Designing a minibinder against an archaeal PqqD family protein

How can a helical protein grip a surface that is part oily and part charged? This site, on a PqqD family protein from unclassified Theionarchaea, posed that problem: its strands carried hydrophobic side chains beside acidic and basic ones, with polar loops at the edges. All structures and binding outcomes here were computed, and none came from an experiment.

The target sequence: MDDNWKPRKAERLICREEDGTLLLFDSHSGDIQILNKTAEYIWNTIDGNTPVSDIIETVAKKNPQVEKQTIRDDVYRFLKELQEFNFIED

The starting binder, 93 residues long: SLLELFERYAEEYENSKSYLSSISFEVYALAILLMAINEIMKEEGISAEEAIEANKEDIKEAVEESAKKFGKEDVDIEKVAERLAEILIEAFQ

The binder's second helix lay across target Leu23, Phe25 and Ile32, while its fourth approached target Ile14 and Arg16. Each design changed the best binder so far, the parent sequence, and was compared with it.

The first design, K17R/K42Y/I87V, was predicted to diminish binding. Binder Arg17 gained a hydrogen bond to the backbone of target Ile32, but Tyr42 lost the bonds that lysine had made to the backbone of target Ser27 and His28. The smaller Val87 kept target Arg16 and let go of Glu18. The losses presumably outweighed the gain.

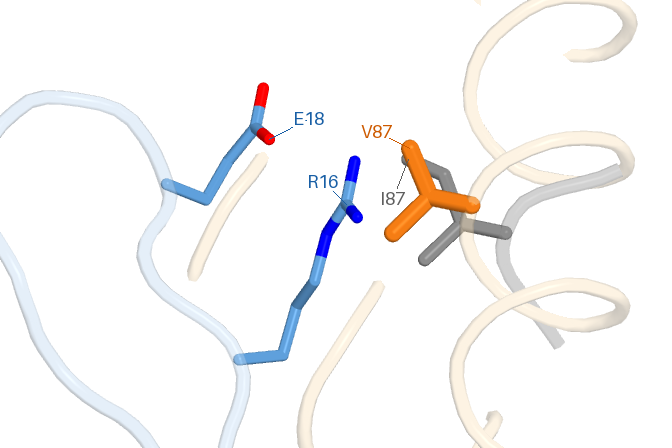
I87V near target Arg16 and Glu18, with the old side chain gray, the new one orange and target residues blue. Only one of the repeated predictions is pictured each time, with dashes for its possible hydrogen bonds; a bond that most other predictions lack is treated as absent in the text.

N38S/K42S was predicted to diminish binding sharply, and no reliable complex emerged. Binder Asn38 had rested against target Phe25 and, like Lys42, bonded to the backbone of target Ser27. Two serines were probably too short to reach that loop.

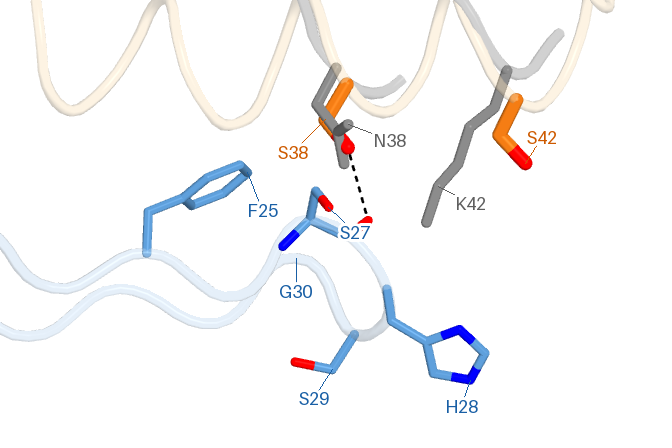
N38S/K42S beside target Phe25, Ser27, His28, Ser29 and Gly30.

For L20Q/E26R/E78D, the prediction was a boost in binding. On the second helix, Glu26 had faced the like charge of target Asp19, and arginine turned that into a salt bridge. In the preceding loop, Gln20 picked up contact with target Ile34, while position 78 stayed off the interface. Either gain could have helped, and this became the parent sequence.

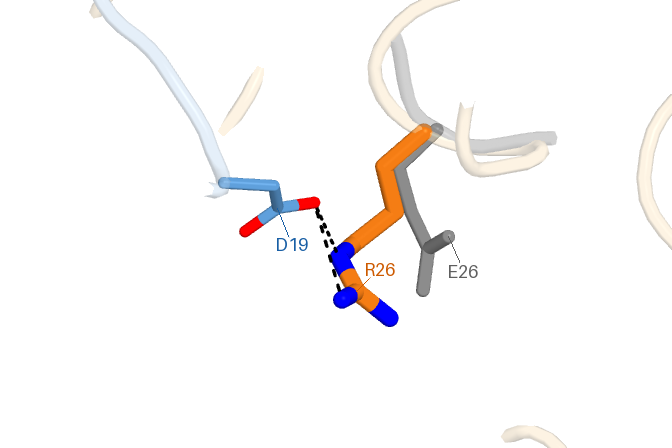
E26R next to target Asp19.

With R26I/N38Q, predicted binding diminished greatly. The binder's placement became too uncertain to read contacts. Isoleucine could not form the salt bridge to target Asp19, and glutamine, one carbon longer than asparagine, may have fitted poorly against target Ser27.

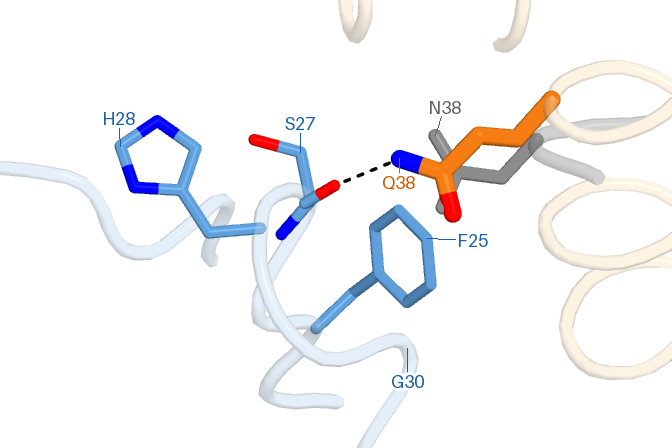
N38Q near target Phe25, Ser27, His28 and Gly30.

Q20A/R26E/A91L left predicted binding about the same. Binder Ala20 still touched target Ile34, and Glu26 again faced target Asp19. Meanwhile Leu91 settled against target Ile14 and Arg16, and binder Arg83 paired with target Glu18. These gains may have offset the lost salt bridge, which was evidently dispensable here. The parent sequence was kept.

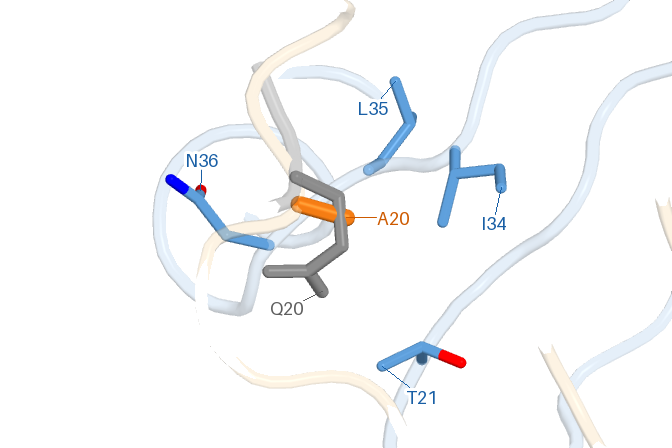
Q20A among target Thr21, Ile34, Leu35 and Asn36.

A large drop in binding was predicted for L34Y/I87V. Binder Leu34 had simply leaned on target Phe25; tyrosine also reached target Gly30 and Ile32 and bonded to the backbone of Asp26 and Ser27. But Val87 only grazed the target, and the links to target Asp19 and from binder Gln20 to target Ile34 disappeared. The bulky ring may have shifted the helix.

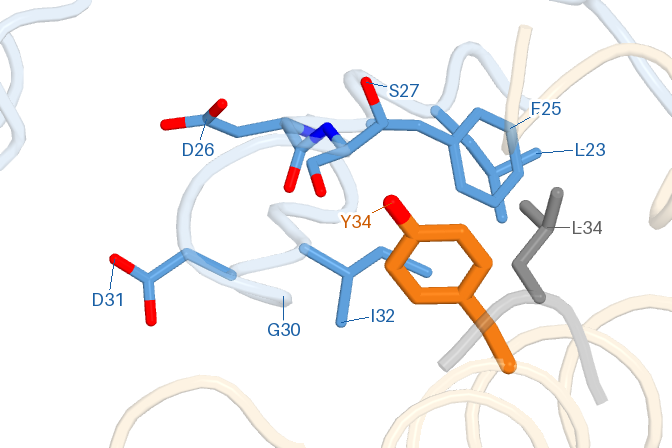
L34Y with target Phe25, Asp26, Ser27, Gly30, Ile32 and their neighbors.

Q20H/L34F was predicted to diminish binding. Binder His20 added a hydrogen bond to the backbone of target Ile34, and Phe34 spread over target Phe25, Gly30 and Ile32. Along the same helix, however, Val27, Leu30 and Met35 lost target Asp19, Glu18 and Phe25, respectively. Again a ring seemed to gain contacts at its neighbors' expense.

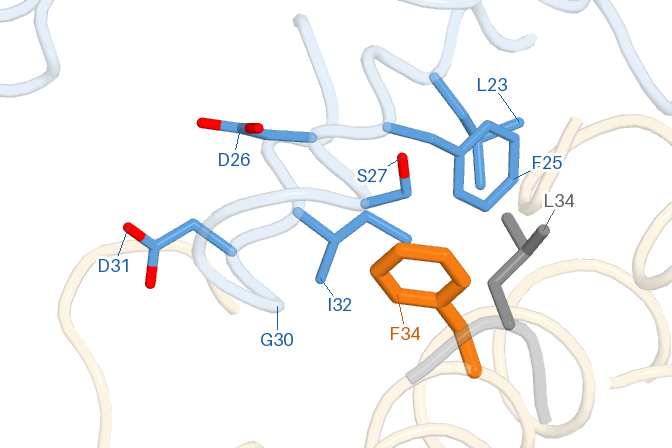
L34F with target Phe25, Gly30, Ile32 and their neighbors.

Predicted binding diminished with K42S/F92L. Binder Ser42 gave up the backbone bonds to target Ser27 and His28. Near the binder's C-terminus, Leu92 kept target Phe25 but no longer reached Ile14, and binder Ile87 slipped off target Glu18. This design alone could not separate the two changes.

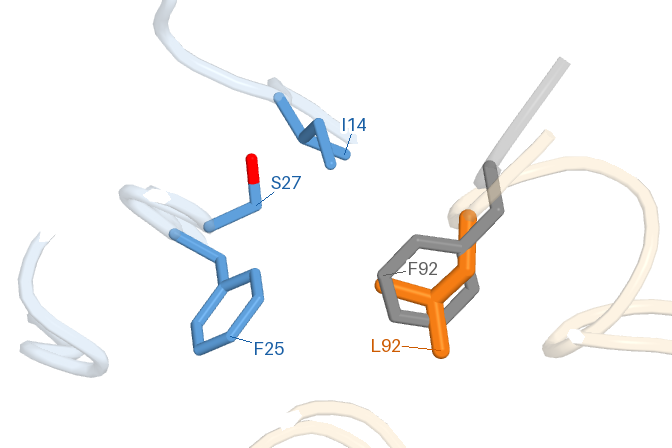
F92L near target Ile14, Phe25 and Ser27.

Y13L/F92L was predicted to boost binding. Leu92 again touched only target Phe25, while Leu13, on the first helix, kept tyrosine's contact with target Ile34. Nearby, binder Ser18 now lay against that isoleucine and bonded to its backbone, and binder Gln20 shifted its packing toward target Asn36. Perhaps the smaller leucine let this loop settle closer. This became the parent sequence, and suggested that losing Lys42 had been the previous design's trouble.

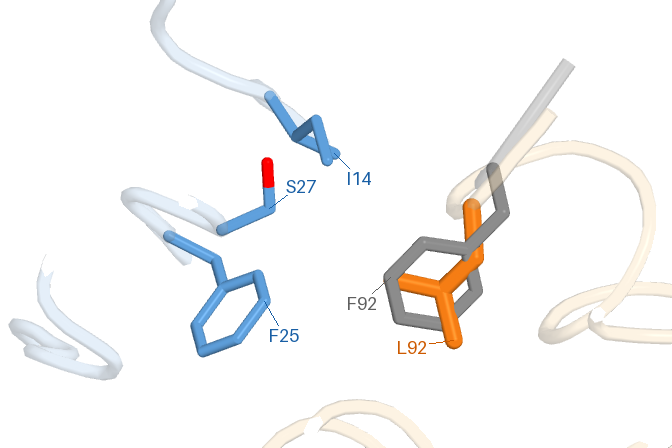
F92L, made together with Y13L, near target Ile14, Phe25 and Ser27.

I23L/S24A was predicted to diminish binding severely, leaving no trustworthy arrangement of the pair. In the loop before the second helix, Ile23 had touched target Ile34 and Ser24 had hydrogen-bonded to target Asp19. Alanine lacked the hydroxyl for that bond, and leucine's different branching may also have mattered.

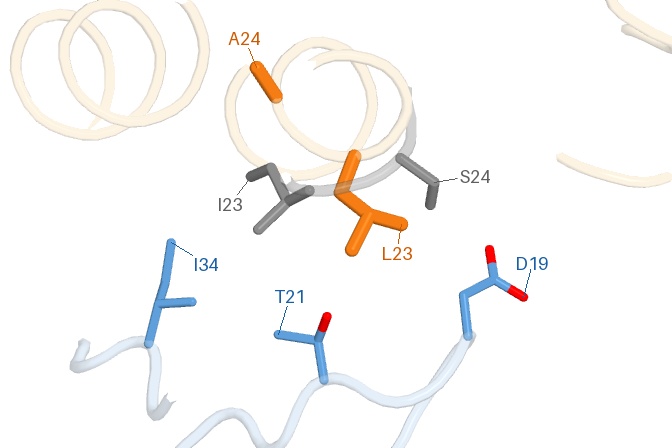
I23L/S24A laid onto the parent sequence's pose, near target Asp19, Thr21 and Ile34.

For L30K/N38Y, binding was predicted to diminish steeply, and the binder's position was unresolved. Lysine put a charge where Leu30 had covered target Leu23 and Glu18. Tyrosine replaced the compact amide at target Ser27 with a large ring. Either could have disrupted the fit.

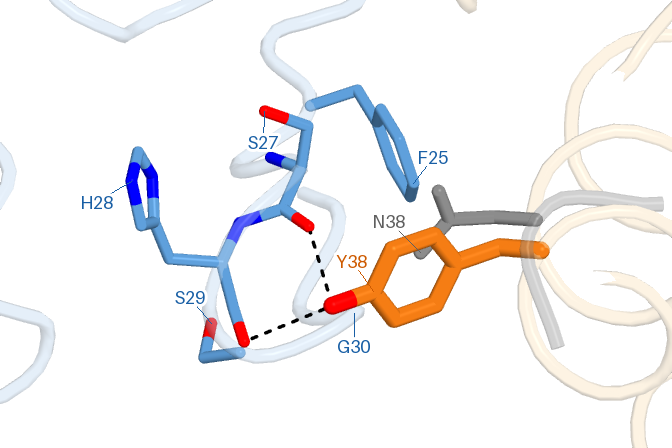
N38Y beside target Phe25, Ser27, His28, Ser29 and Gly30.

L3I/L5I made no appreciable difference to predicted binding. Neither of these first-helix positions held a lasting contact with the target, before or after. The changes were not carried forward.

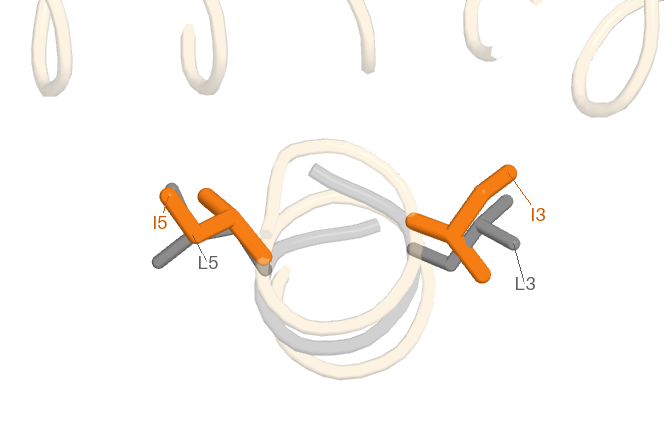
L3I/L5I, with no target residue close enough to be drawn.

R26L/E49K/K72V was predicted to diminish binding greatly. In this parent sequence, Arg26 bridged both target Glu18 and Asp19, whereas leucine engaged neither. Binder positions 49 and 72 remained away from the target. The lost bridges were the visible suspect, although the earlier tolerance of glutamate at position 26 argued against a simple explanation.

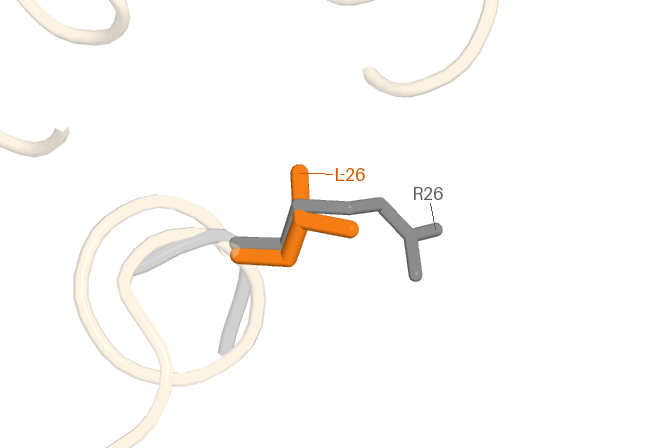
R26L with the old binder laid onto the new pose and no target residue close enough to be drawn.

L13M/N38V/K42L brought a large fall in predicted binding. Binder Val38 still touched target Phe25 and Ser27, but neither it nor Leu42 could donate a side-chain hydrogen bond to the target's loop. Met13 merely brushed target Ile34, and binder Ser18 lost its hold there. Both ends of the interface appeared to loosen.

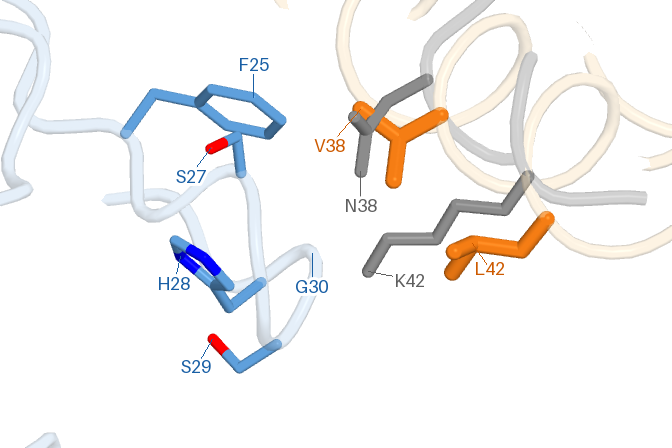
N38V/K42L beside target Phe25, Ser27, His28, Ser29 and Gly30.

Binding was predicted to diminish with Q20E/M35N/K42R. Binder Glu20 bonded to target Asn36 but lost glutamine's bond to the backbone of target Ile34. Asn35 kept target Phe25 and traded methionine's hydrophobic contact with Ile32 for a backbone bond to Gly30. Arg42 held target Ser27 but not His28. The new polar contacts apparently did not repay the losses.

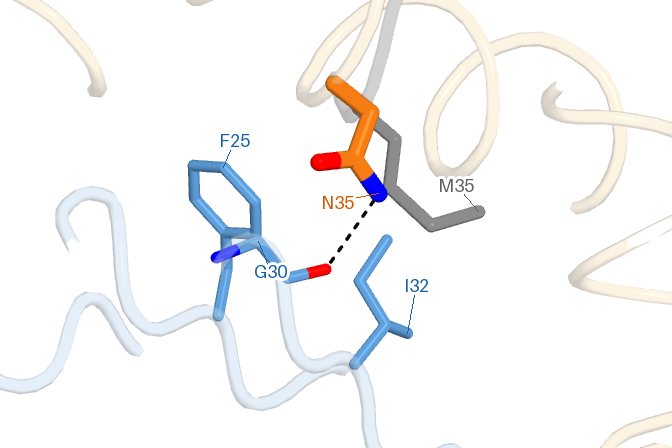
M35N near target Phe25, Gly30 and Ile32.

M35F/E90D was predicted to diminish binding substantially. Binder Asp90 preserved the salt bridge to target Arg16 and added a backbone hydrogen bond. Phe35, though, only skimmed target Phe25 and Ile32, where methionine had fitted snugly. The rigid ring was the likelier cause, though it was not tested alone.

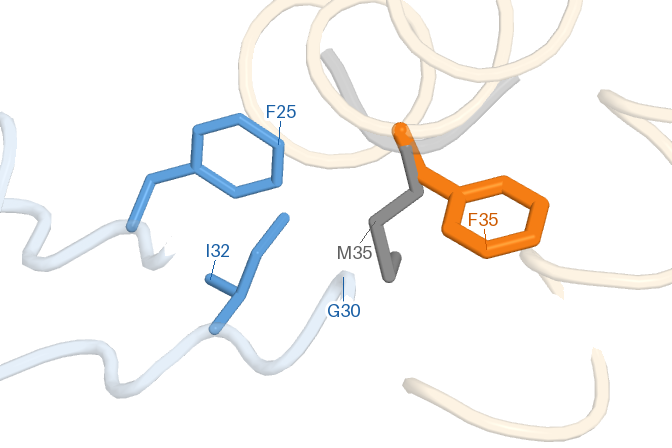
M35F near target Phe25, Gly30 and Ile32.

With L30F/L92H, the prediction was diminished binding. Binder Phe30 kept target Glu18 but lost Leu23, and His92 left target Phe25 for Ser27. Binder Arg26 also lost both salt bridges. New contacts elsewhere, including binder Arg83 with target Glu18, seemingly did not compensate.

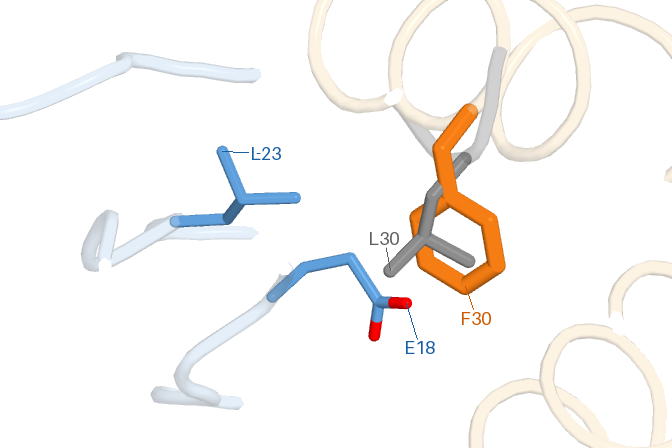
L30F near target Glu18 and Leu23.

The best design overall carried Y13L/L20Q/E26R/E78D/F92L. It was predicted to bind far better than the starting binder, with a confidently modelled interface.

Its sequence: SLLELFERYAEELENSKSYQSSISFRVYALAILLMAINEIMKEEGISAEEAIEANKEDIKEAVEESAKKFGKEDVDIDKVAERLAEILIEALQ

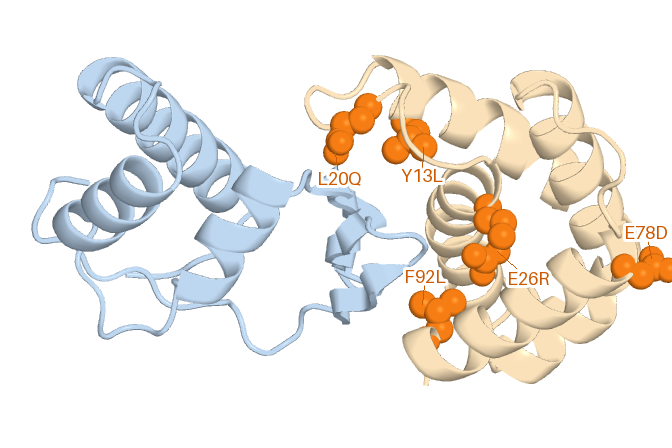
The final complex, with the target pale blue, the binder pale orange and side chains that differ from the start as orange spheres.

What did this target want? Because changes came in groups, the lessons were inferences. The predictions favored flexible or branched hydrophobic side chains in the middle: binder Val27, Leu30, Leu34 and Met35 over target Leu23, Phe25 and Ile32, with Ile87 and Leu92 alongside. At one edge they favored hydrogen-bond donors of the right reach, binder Asn38 and Lys42, against the backbone of target Ser27 and His28; every design replacing either fared worse. At the other, binder Leu13, Ser18, Gln20 and Ile23 gathered around target Ile34, combining packing with backbone hydrogen bonds. Around the rim, binder Ser24 offered a hydroxyl to target Asp19, Arg26 met target Glu18 and Asp19, and Glu90 met target Arg16.

The predictions disfavored designs with aromatic rings at binder positions 30, 34 or 35, hydrophobic side chains at 26, or the loss of those polar edge contacts. Extra contacts at one position were no sure gain when neighboring ones gave way.